# Swapping side chains on a minibinder for a DUF306 protein

The target is a DUF306 domain-containing protein from Hyphomicrobiales.

Target sequence: MTKTAAALALLLSLGASSAHAAPAGKPDFLGKWTIVSSQPAPWSKPGGKPVASDLKALIGHDVTFRKDRIDAPSPLRCRKPHYEIKAYTPDLLFQGSLTDPDKQATALGYGKSMATLETGCEGAFDFHFLDNDSAMFGLNNRLYRLERKKP

Starting minibinder: SKREELKREFIARMGRRYPGVSERTLRRFFEKFMQRHAVDFDEEDPDEIMEDLERPFERWLDYRRRAR

Folding the sequences together gives this model.
Amino acid sequence: MTKTAAALALLLSLGASSAHAAPAGKPDFLGKWTIVSSQPAPWSKPGGKPVASDLKALIGHDVTFRKDRIDAPSPLRCRKPHYEIKAYTPDLLFQGSLTDPDKQATALGYGKSMATLETGCEGAFDFHFLDNDSAMFGLNNRLYRLERKKP
Amino acid sequence: SKREELKREFIARMGRRYPGVSERTLRRFFEKFMQRHAVDFDEEDPDEIMEDLERPFERWLDYRRRAR
């Protein structure tokens, strides 16, 4: 819990300008990311099979968060996002789908408070950040890991 | 369809149990649940699906109230 201030600093800069200044700097999540891997979700049943078409469509493909759209494979694509960053506790991750939240969040590499991107898109995906360069989302009993794409 | 029947039942039951929760919130929760879970309506018992849907909803609602 030692470094909780970064998101708050961005919020404090929001209210100042009457001059219609562009938003302060690029938000941490904007830009290109790659879906690098997946794992069974903690709520999945033993012996469950992945949806093979999801793996083919998603793994190795890019997600680009732009101010006015998300360029991504379906179903992540979005034409009119309304981004919000919120602080989530383990109990709120994946809309409460974790059956033992503190233990399971820790096992996934999460802490006690996680920046979460809510996109406002019709698909209603939330992206729960592990750090500034990695995040996860859930689909069809699997968690998919995004990593920021490097040059 | 079985999916739409389950959705209507979820909204009706949780709306009665939690009158302060909007129908929009219930619909969004249902759609997010179906996105996160690969539900096979042909193989799975609708009552079991309903239990698996209601449990995380009630947990999520409870944690939101405690965080106030």

All structures and outcomes here are computed predictions, untested by experiment.

## Step 1: proline 56 to serine

The predicted binding outlook for this swap is negative relative to the parent, meaning the best design so far. Pro56, in the binder's third helix, grazes target Gln95, Gly96 and Ser97. With serine, the binder has no reliably predicted placement, which such light contacts hardly explain. Proline stays.

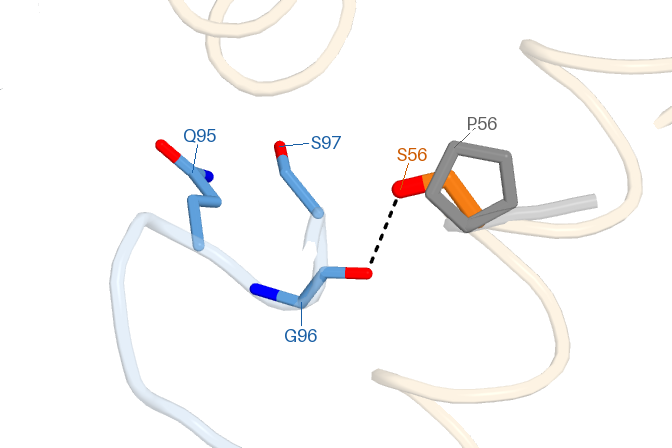
Proline 56 to serine near target Gln95, Gly96 and Ser97, with the old side chain gray, the new one orange and target residues blue. Dashes in these pictures mark polar contacts in a single prediction; the text goes by what most predictions agree on, which may be fewer bonds.

## Step 2: tyrosine 63 to alanine

The modelled interface after this swap is plausibly far more stable. In helix 3, Tyr63 rests against target Asp91 and Leu92 and hydrogen bonds to the aspartate. Alanine loses that bond but still touches both, while binder Arg66 gains a salt bridge to Asp91. Removing the ring may let those charges meet. This becomes the parent.

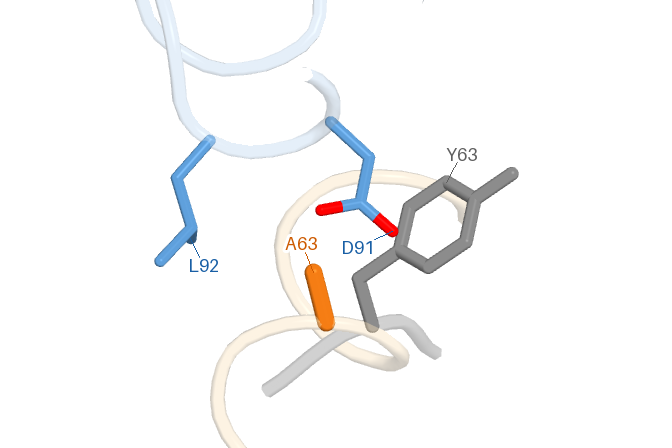
Tyrosine 63 to alanine beside target Asp91 and Leu92.

## Step 3: phenylalanine 29 to histidine

I'd call this swap a heavy loser for predicted binding. Phe29, in the binder's second helix, lies against target Gln95. The more polar histidine yields no trustworthy bound structure, so there are no new contacts to explain the drop. Phenylalanine stays.

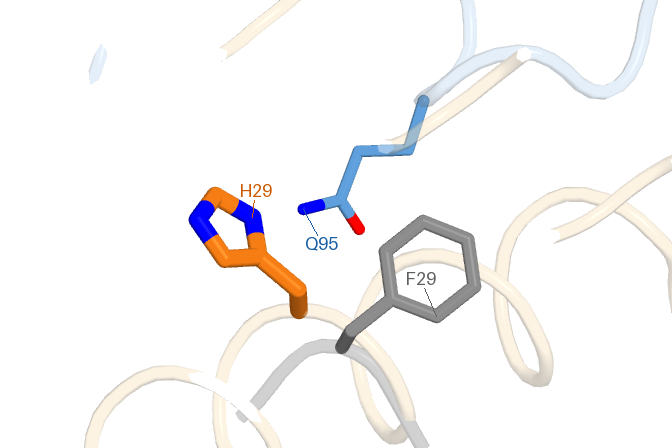
Phenylalanine 29 to histidine near target Gln95, with the variant overlaid on the parent's pose.

## Step 4: arginine 59 to tryptophan

Benchmarked against the parent, this variant ranks far lower for predicted binding. Arg59 reaches from helix 3 to hydrogen bond with the backbone of target Gly96. Tryptophan makes no lasting contact, perhaps because its rigid ring cannot follow arginine's flexible path. Arginine stays.

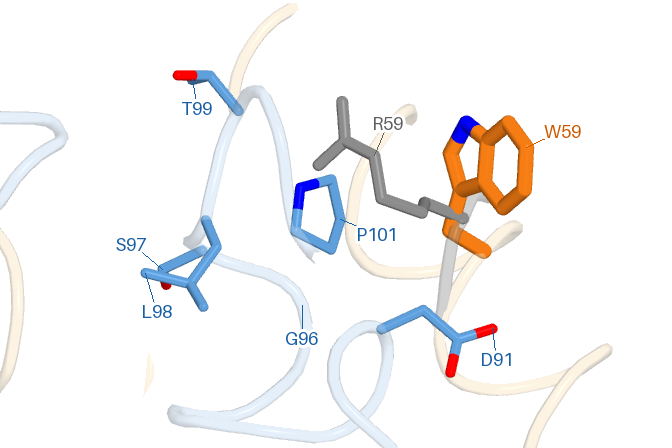
Arginine 59 to tryptophan near target Gly96, Ser97 and Leu98.

## Step 5: lysine 32 to tryptophan

Compared with the parent, the computed binding outcome is a loss. Lys32, in helix 2, touches target Gln95 and forms a salt bridge with target Asp126. Tryptophan keeps only the Gln95 contact, and binder Ala38 loses a backbone hydrogen bond to target Asn141. The missing charge probably matters, and lysine remains.

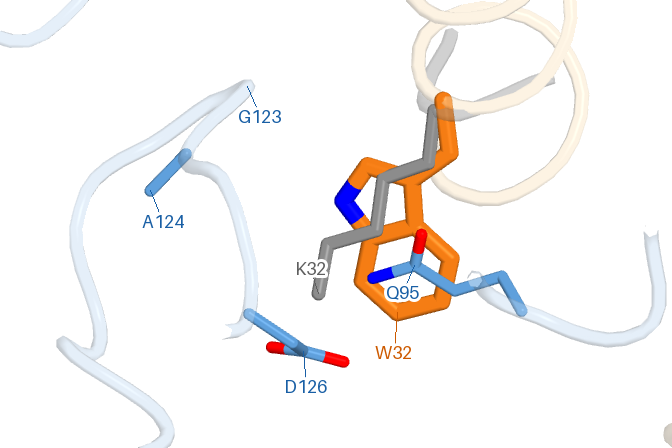
Lysine 32 to tryptophan near target Gln95 and Asp126.

## Step 6: phenylalanine 29 to glutamine

The predicted binding outlook here is negative. Glutamine only brushes target Gln95, where the ring sits snugly. Binder Lys32 gains a contact with target Ala124, apparently too little to compensate. The parent stands.

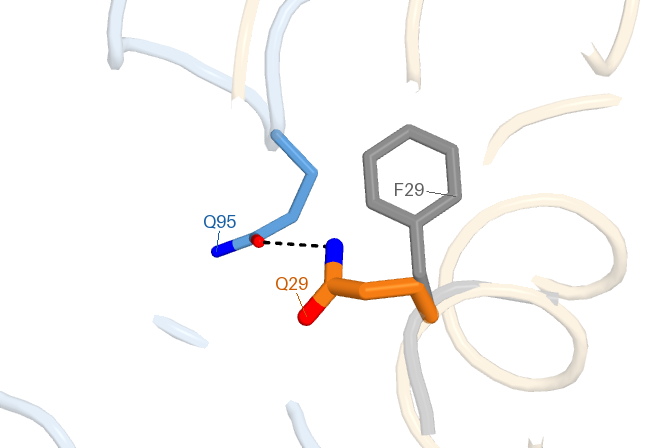
Phenylalanine 29 to glutamine beside target Gln95.

## Step 7: arginine 36 to leucine

After this swap, the interface is predicted to be far more stable. In helix 2, Arg36 nestles among target Trp43, Phe94, Gln95 and Gly138. Leucine keeps those contacts and the backbone hydrogen bonds to target Trp43, Asn140 and Asn141, giving up a hydrogen bond to Gln95. Binder Lys32 also picks up target Ala124.

This partly aromatic site probably suits a hydrophobic side chain better than a charge, which is costly to take out of water. The new parent carries Leu36 and Ala63.

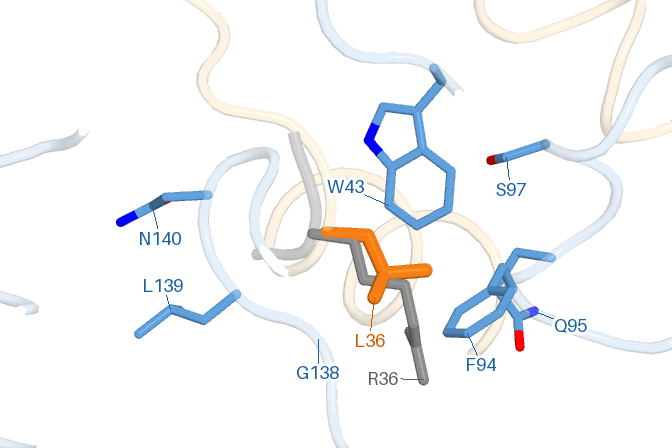
Arginine 36 to leucine among target Trp43, Phe94, Gln95 and Gly138.

## Step 8: phenylalanine 33 to glutamine

I'd call this one a loser for predicted binding. Phe33, in helix 2, skims target Gln95 and Ser97. Glutamine adds a hydrogen bond to the Gln95 backbone, but that may not repay the loss of a nonpolar side chain. Phenylalanine stays.

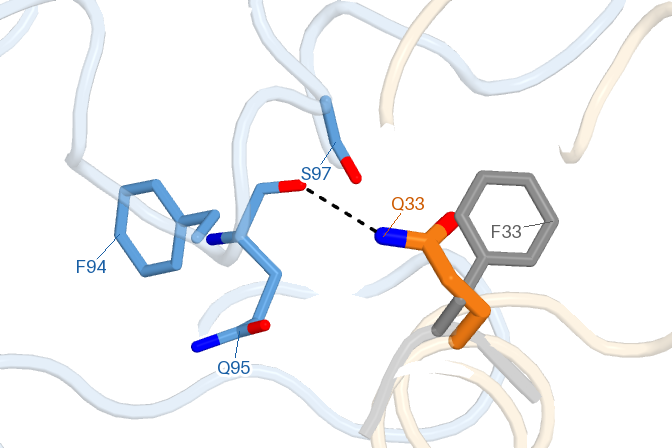
Phenylalanine 33 to glutamine near target Phe94, Gln95 and Ser97.

## Step 9: phenylalanine 33 to valine

Set against the parent, the valine variant ranks about equally for predicted binding. Valine settles against target Gln95, which the ring only skims, and binder Pro56 and Arg59 add contacts along the target loop from Gly96 to Leu98. A smaller nonpolar residue seems adequate, but the parent is kept.

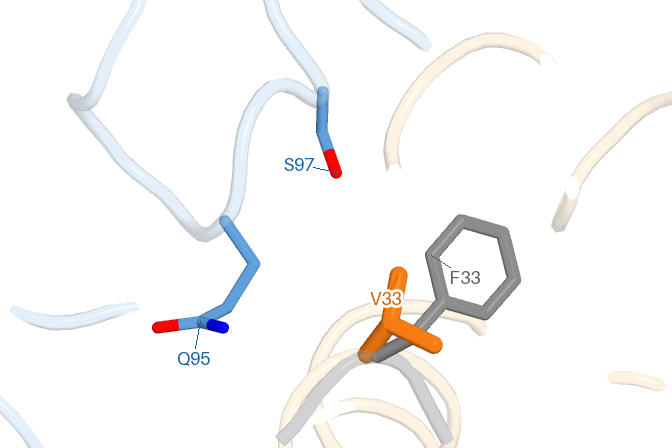
Phenylalanine 33 to valine near target Gln95 and Ser97.

## Step 10: aspartate 52 to glutamate

Relative to the parent, the computed binding outcome is a wash. Neither residue at this helix 3 position consistently touches the target, and the charge is unchanged. Aspartate stays.

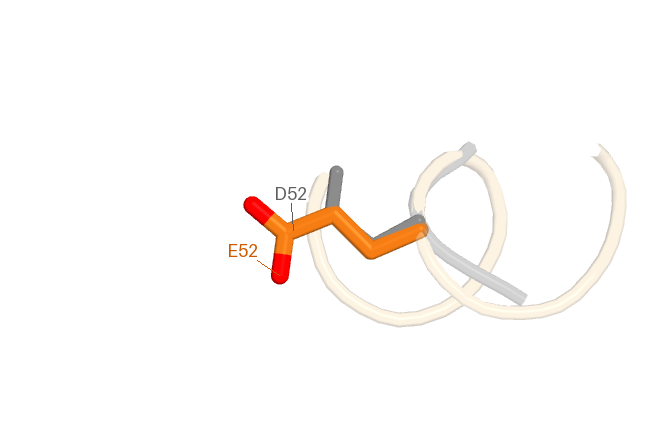
Aspartate 52 to glutamate, with no target residue close enough to draw.

## Step 11: phenylalanine 29 to histidine

On the current parent, the predicted binding outlook is neutral. Histidine lies against target Gln95 as phenylalanine does, and adds a hydrogen bond to it. Only binder Leu36 distinguishes this variant from that of step 3, so a swap's effect can depend strongly on its background. Phenylalanine is retained.

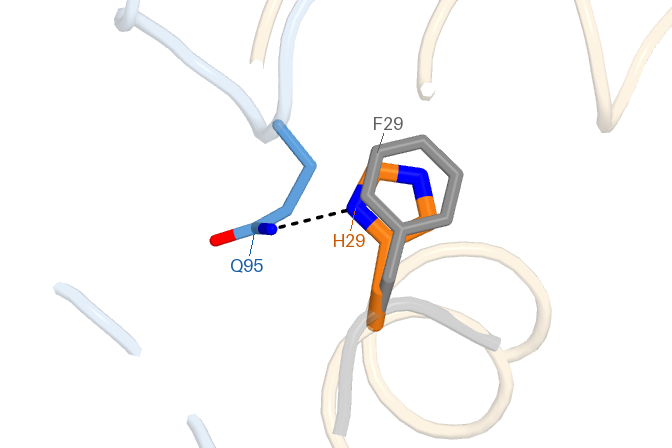
Phenylalanine 29 to histidine beside target Gln95.

## Step 12: alanine 38 to glycine

The modelled interface is plausibly as stable as before. Ala38, in the binder loop after helix 2, touches target Asn140. Glycine loses that contact but keeps the backbone hydrogen bond to target Asn141, suggesting that the methyl group adds little. Alanine stays.

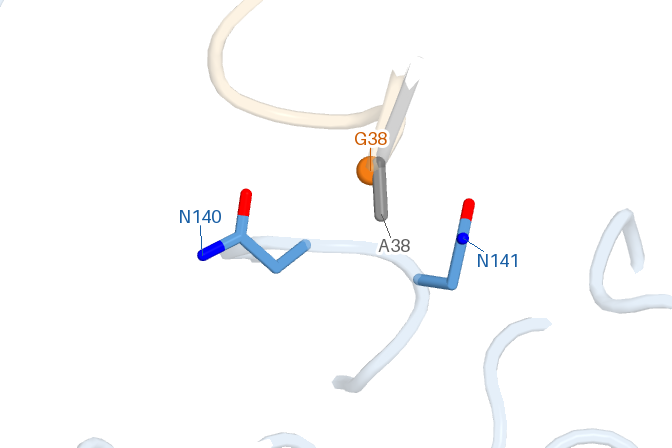
Alanine 38 to glycine beside target Asn140 and Asn141.

## Step 13: alanine 63 to tyrosine

I'd call this reversal a big loser for predicted binding. Tyrosine touches target Thr89 as well as alanine's partners, Asp91 and Leu92, but binder Arg66 loses its salt bridge to Asp91. That supports the idea that the ring obstructs the charge pair. Alanine carries forward.

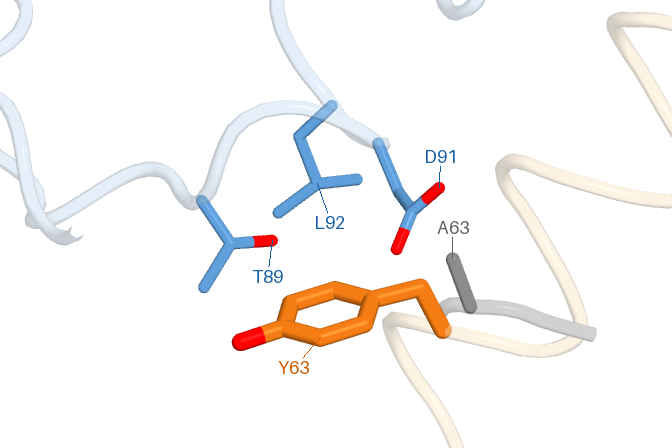
Alanine 63 to tyrosine near target Thr89, Asp91 and Leu92.

## Step 14: arginine 65 to lysine

Benchmarked against the parent, this variant ranks about level for predicted binding. Both side chains are positive, and neither holds a contact with the target from this spot in helix 3. Arginine stays.

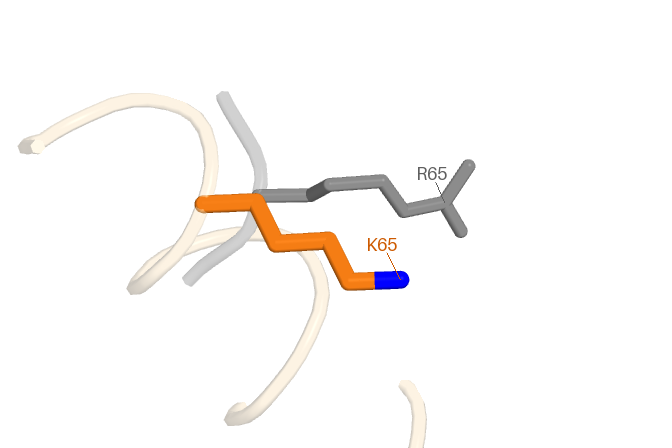
Arginine 65 to lysine, with no target residue near enough to show.

## Step 15: lysine 32 to asparagine

The expected binding outcome, next to the parent, is a loss. Asparagine still touches target Gln95 and now hydrogen bonds to it, while binder Gln35 gains contact with target Gly123. However, it drops lysine's links to target Ala124 and Asp126. As with tryptophan, the missing salt bridge is the likely cost. Lysine stays.

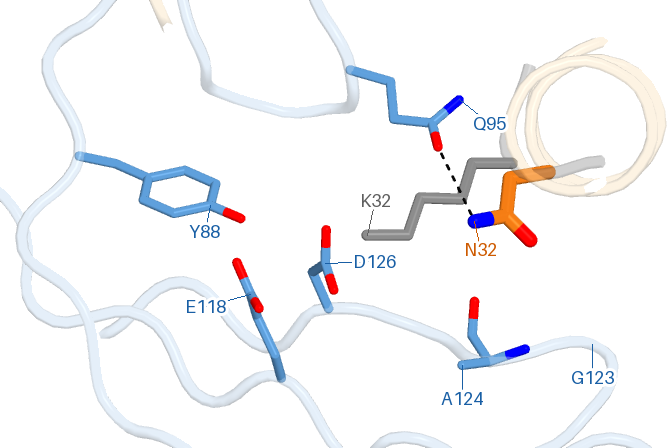
Lysine 32 to asparagine near target Gln95, Ala124 and Asp126.

## Step 16: phenylalanine 29 to lysine

The predicted binding outlook is strongly negative. Lysine trades the ring's packing against target Gln95 for a hydrogen bond. Binder Lys32 loses target Ala124, though binder Arg59 gains a hydrogen bond to the backbone of target Leu98. A flexible, charged chain seems a poor substitute for a flat face, and the parent stands.

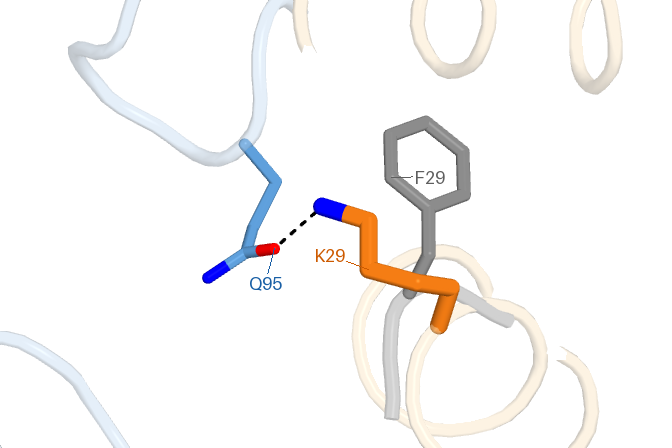
Phenylalanine 29 to lysine beside target Gln95.

## Step 17: phenylalanine 29 to isoleucine

With isoleucine, the modelled interface is plausibly less stable. It keeps contact with target Gln95 and hydrogen bonds to it through the binder backbone, while binder Pro56 and Arg59 gain contacts nearby. Yet binder Leu36 loses touch with Gln95, hinting that shape matters at position 29 as well as hydrophobicity. Phenylalanine stays.

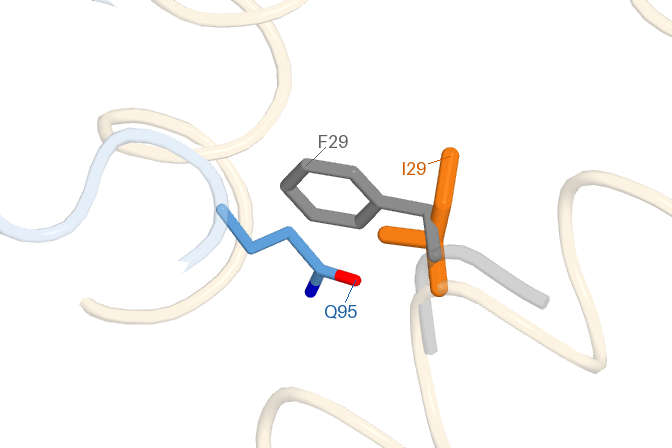
Phenylalanine 29 to isoleucine beside target Gln95.

## Step 18: phenylalanine 33 to glutamate

I'd call glutamate a loser for predicted binding. It replaces light contacts with target Gln95 and Ser97 with a hydrogen bond to Ser97. Together with glutamine and valine, this suggests that the position prefers nonpolar residues. The swap is dropped.

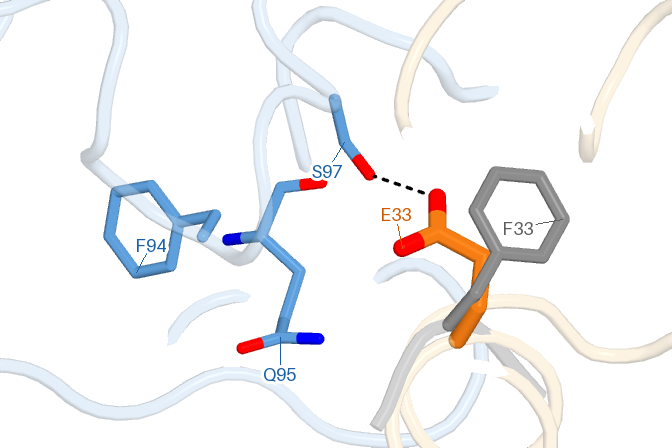
Phenylalanine 33 to glutamate near target Phe94, Gln95 and Ser97.

## Step 19: alanine 38 to valine

Against the parent, the computed binding outcome is a wash. Valine preserves the contact with target Asn140 and the backbone hydrogen bond to target Asn141, and also leans on the latter. As with glycine, side chain size seems to matter little. Alanine stays.

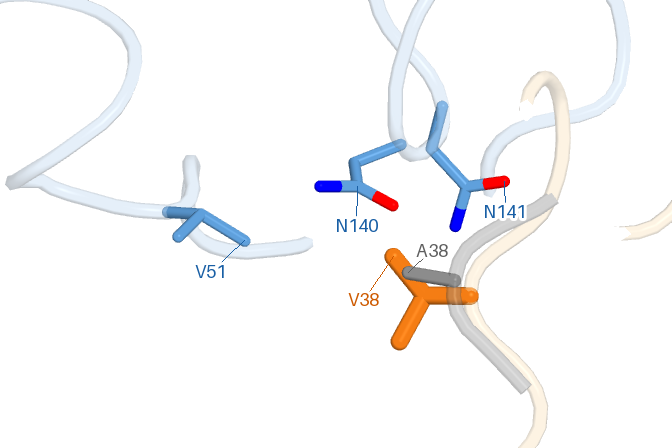
Alanine 38 to valine near target Val51, Asn140 and Asn141.

## The final design

The best design combines tyrosine 63 to alanine with arginine 36 to leucine. It ranks far above the start for predicted binding, with a confidently modelled interface.

Final sequence: SKREELKREFIARMGRRYPGVSERTLRRFFEKFMQLHAVDFDEEDPDEIMEDLERPFERWLDARRRAR

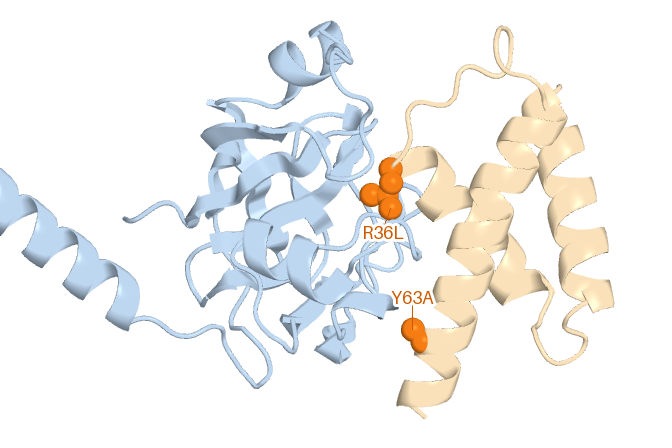
The final complex, with the target pale blue, the binder pale orange and the changed side chains, Leu36 and Ala63, as orange spheres.

## What this target wants

On binder helix 2, the predictions favor hydrophobic leucine over arginine at 36, against target Trp43 and Phe94, and a positive lysine at 32 to pair with target Asp126. Position 29 does best with a flat ring against target Gln95: phenylalanine, or histidine when Leu36 is present. Position 33 prefers a nonpolar residue. Binder residues 35, 36 and 38 supply backbone hydrogen bonds to the target's Asn140 and Asn141 loop, and 38 accepts glycine, alanine or valine.

On helix 3, they favor a small residue at 63, with Arg66 pairing with target Asp91, and Pro56 and Arg59 kept beside target Gly96. Binder Trp60 lies against target Leu92 and Gln95, though no swap tests it.

The choices to avoid, by these predictions, are tyrosine at 63, tryptophan at 59, serine at 56, uncharged residues at 32, polar ones at 33, and glutamine, lysine or isoleucine at 29, even when they offer a new hydrogen bond.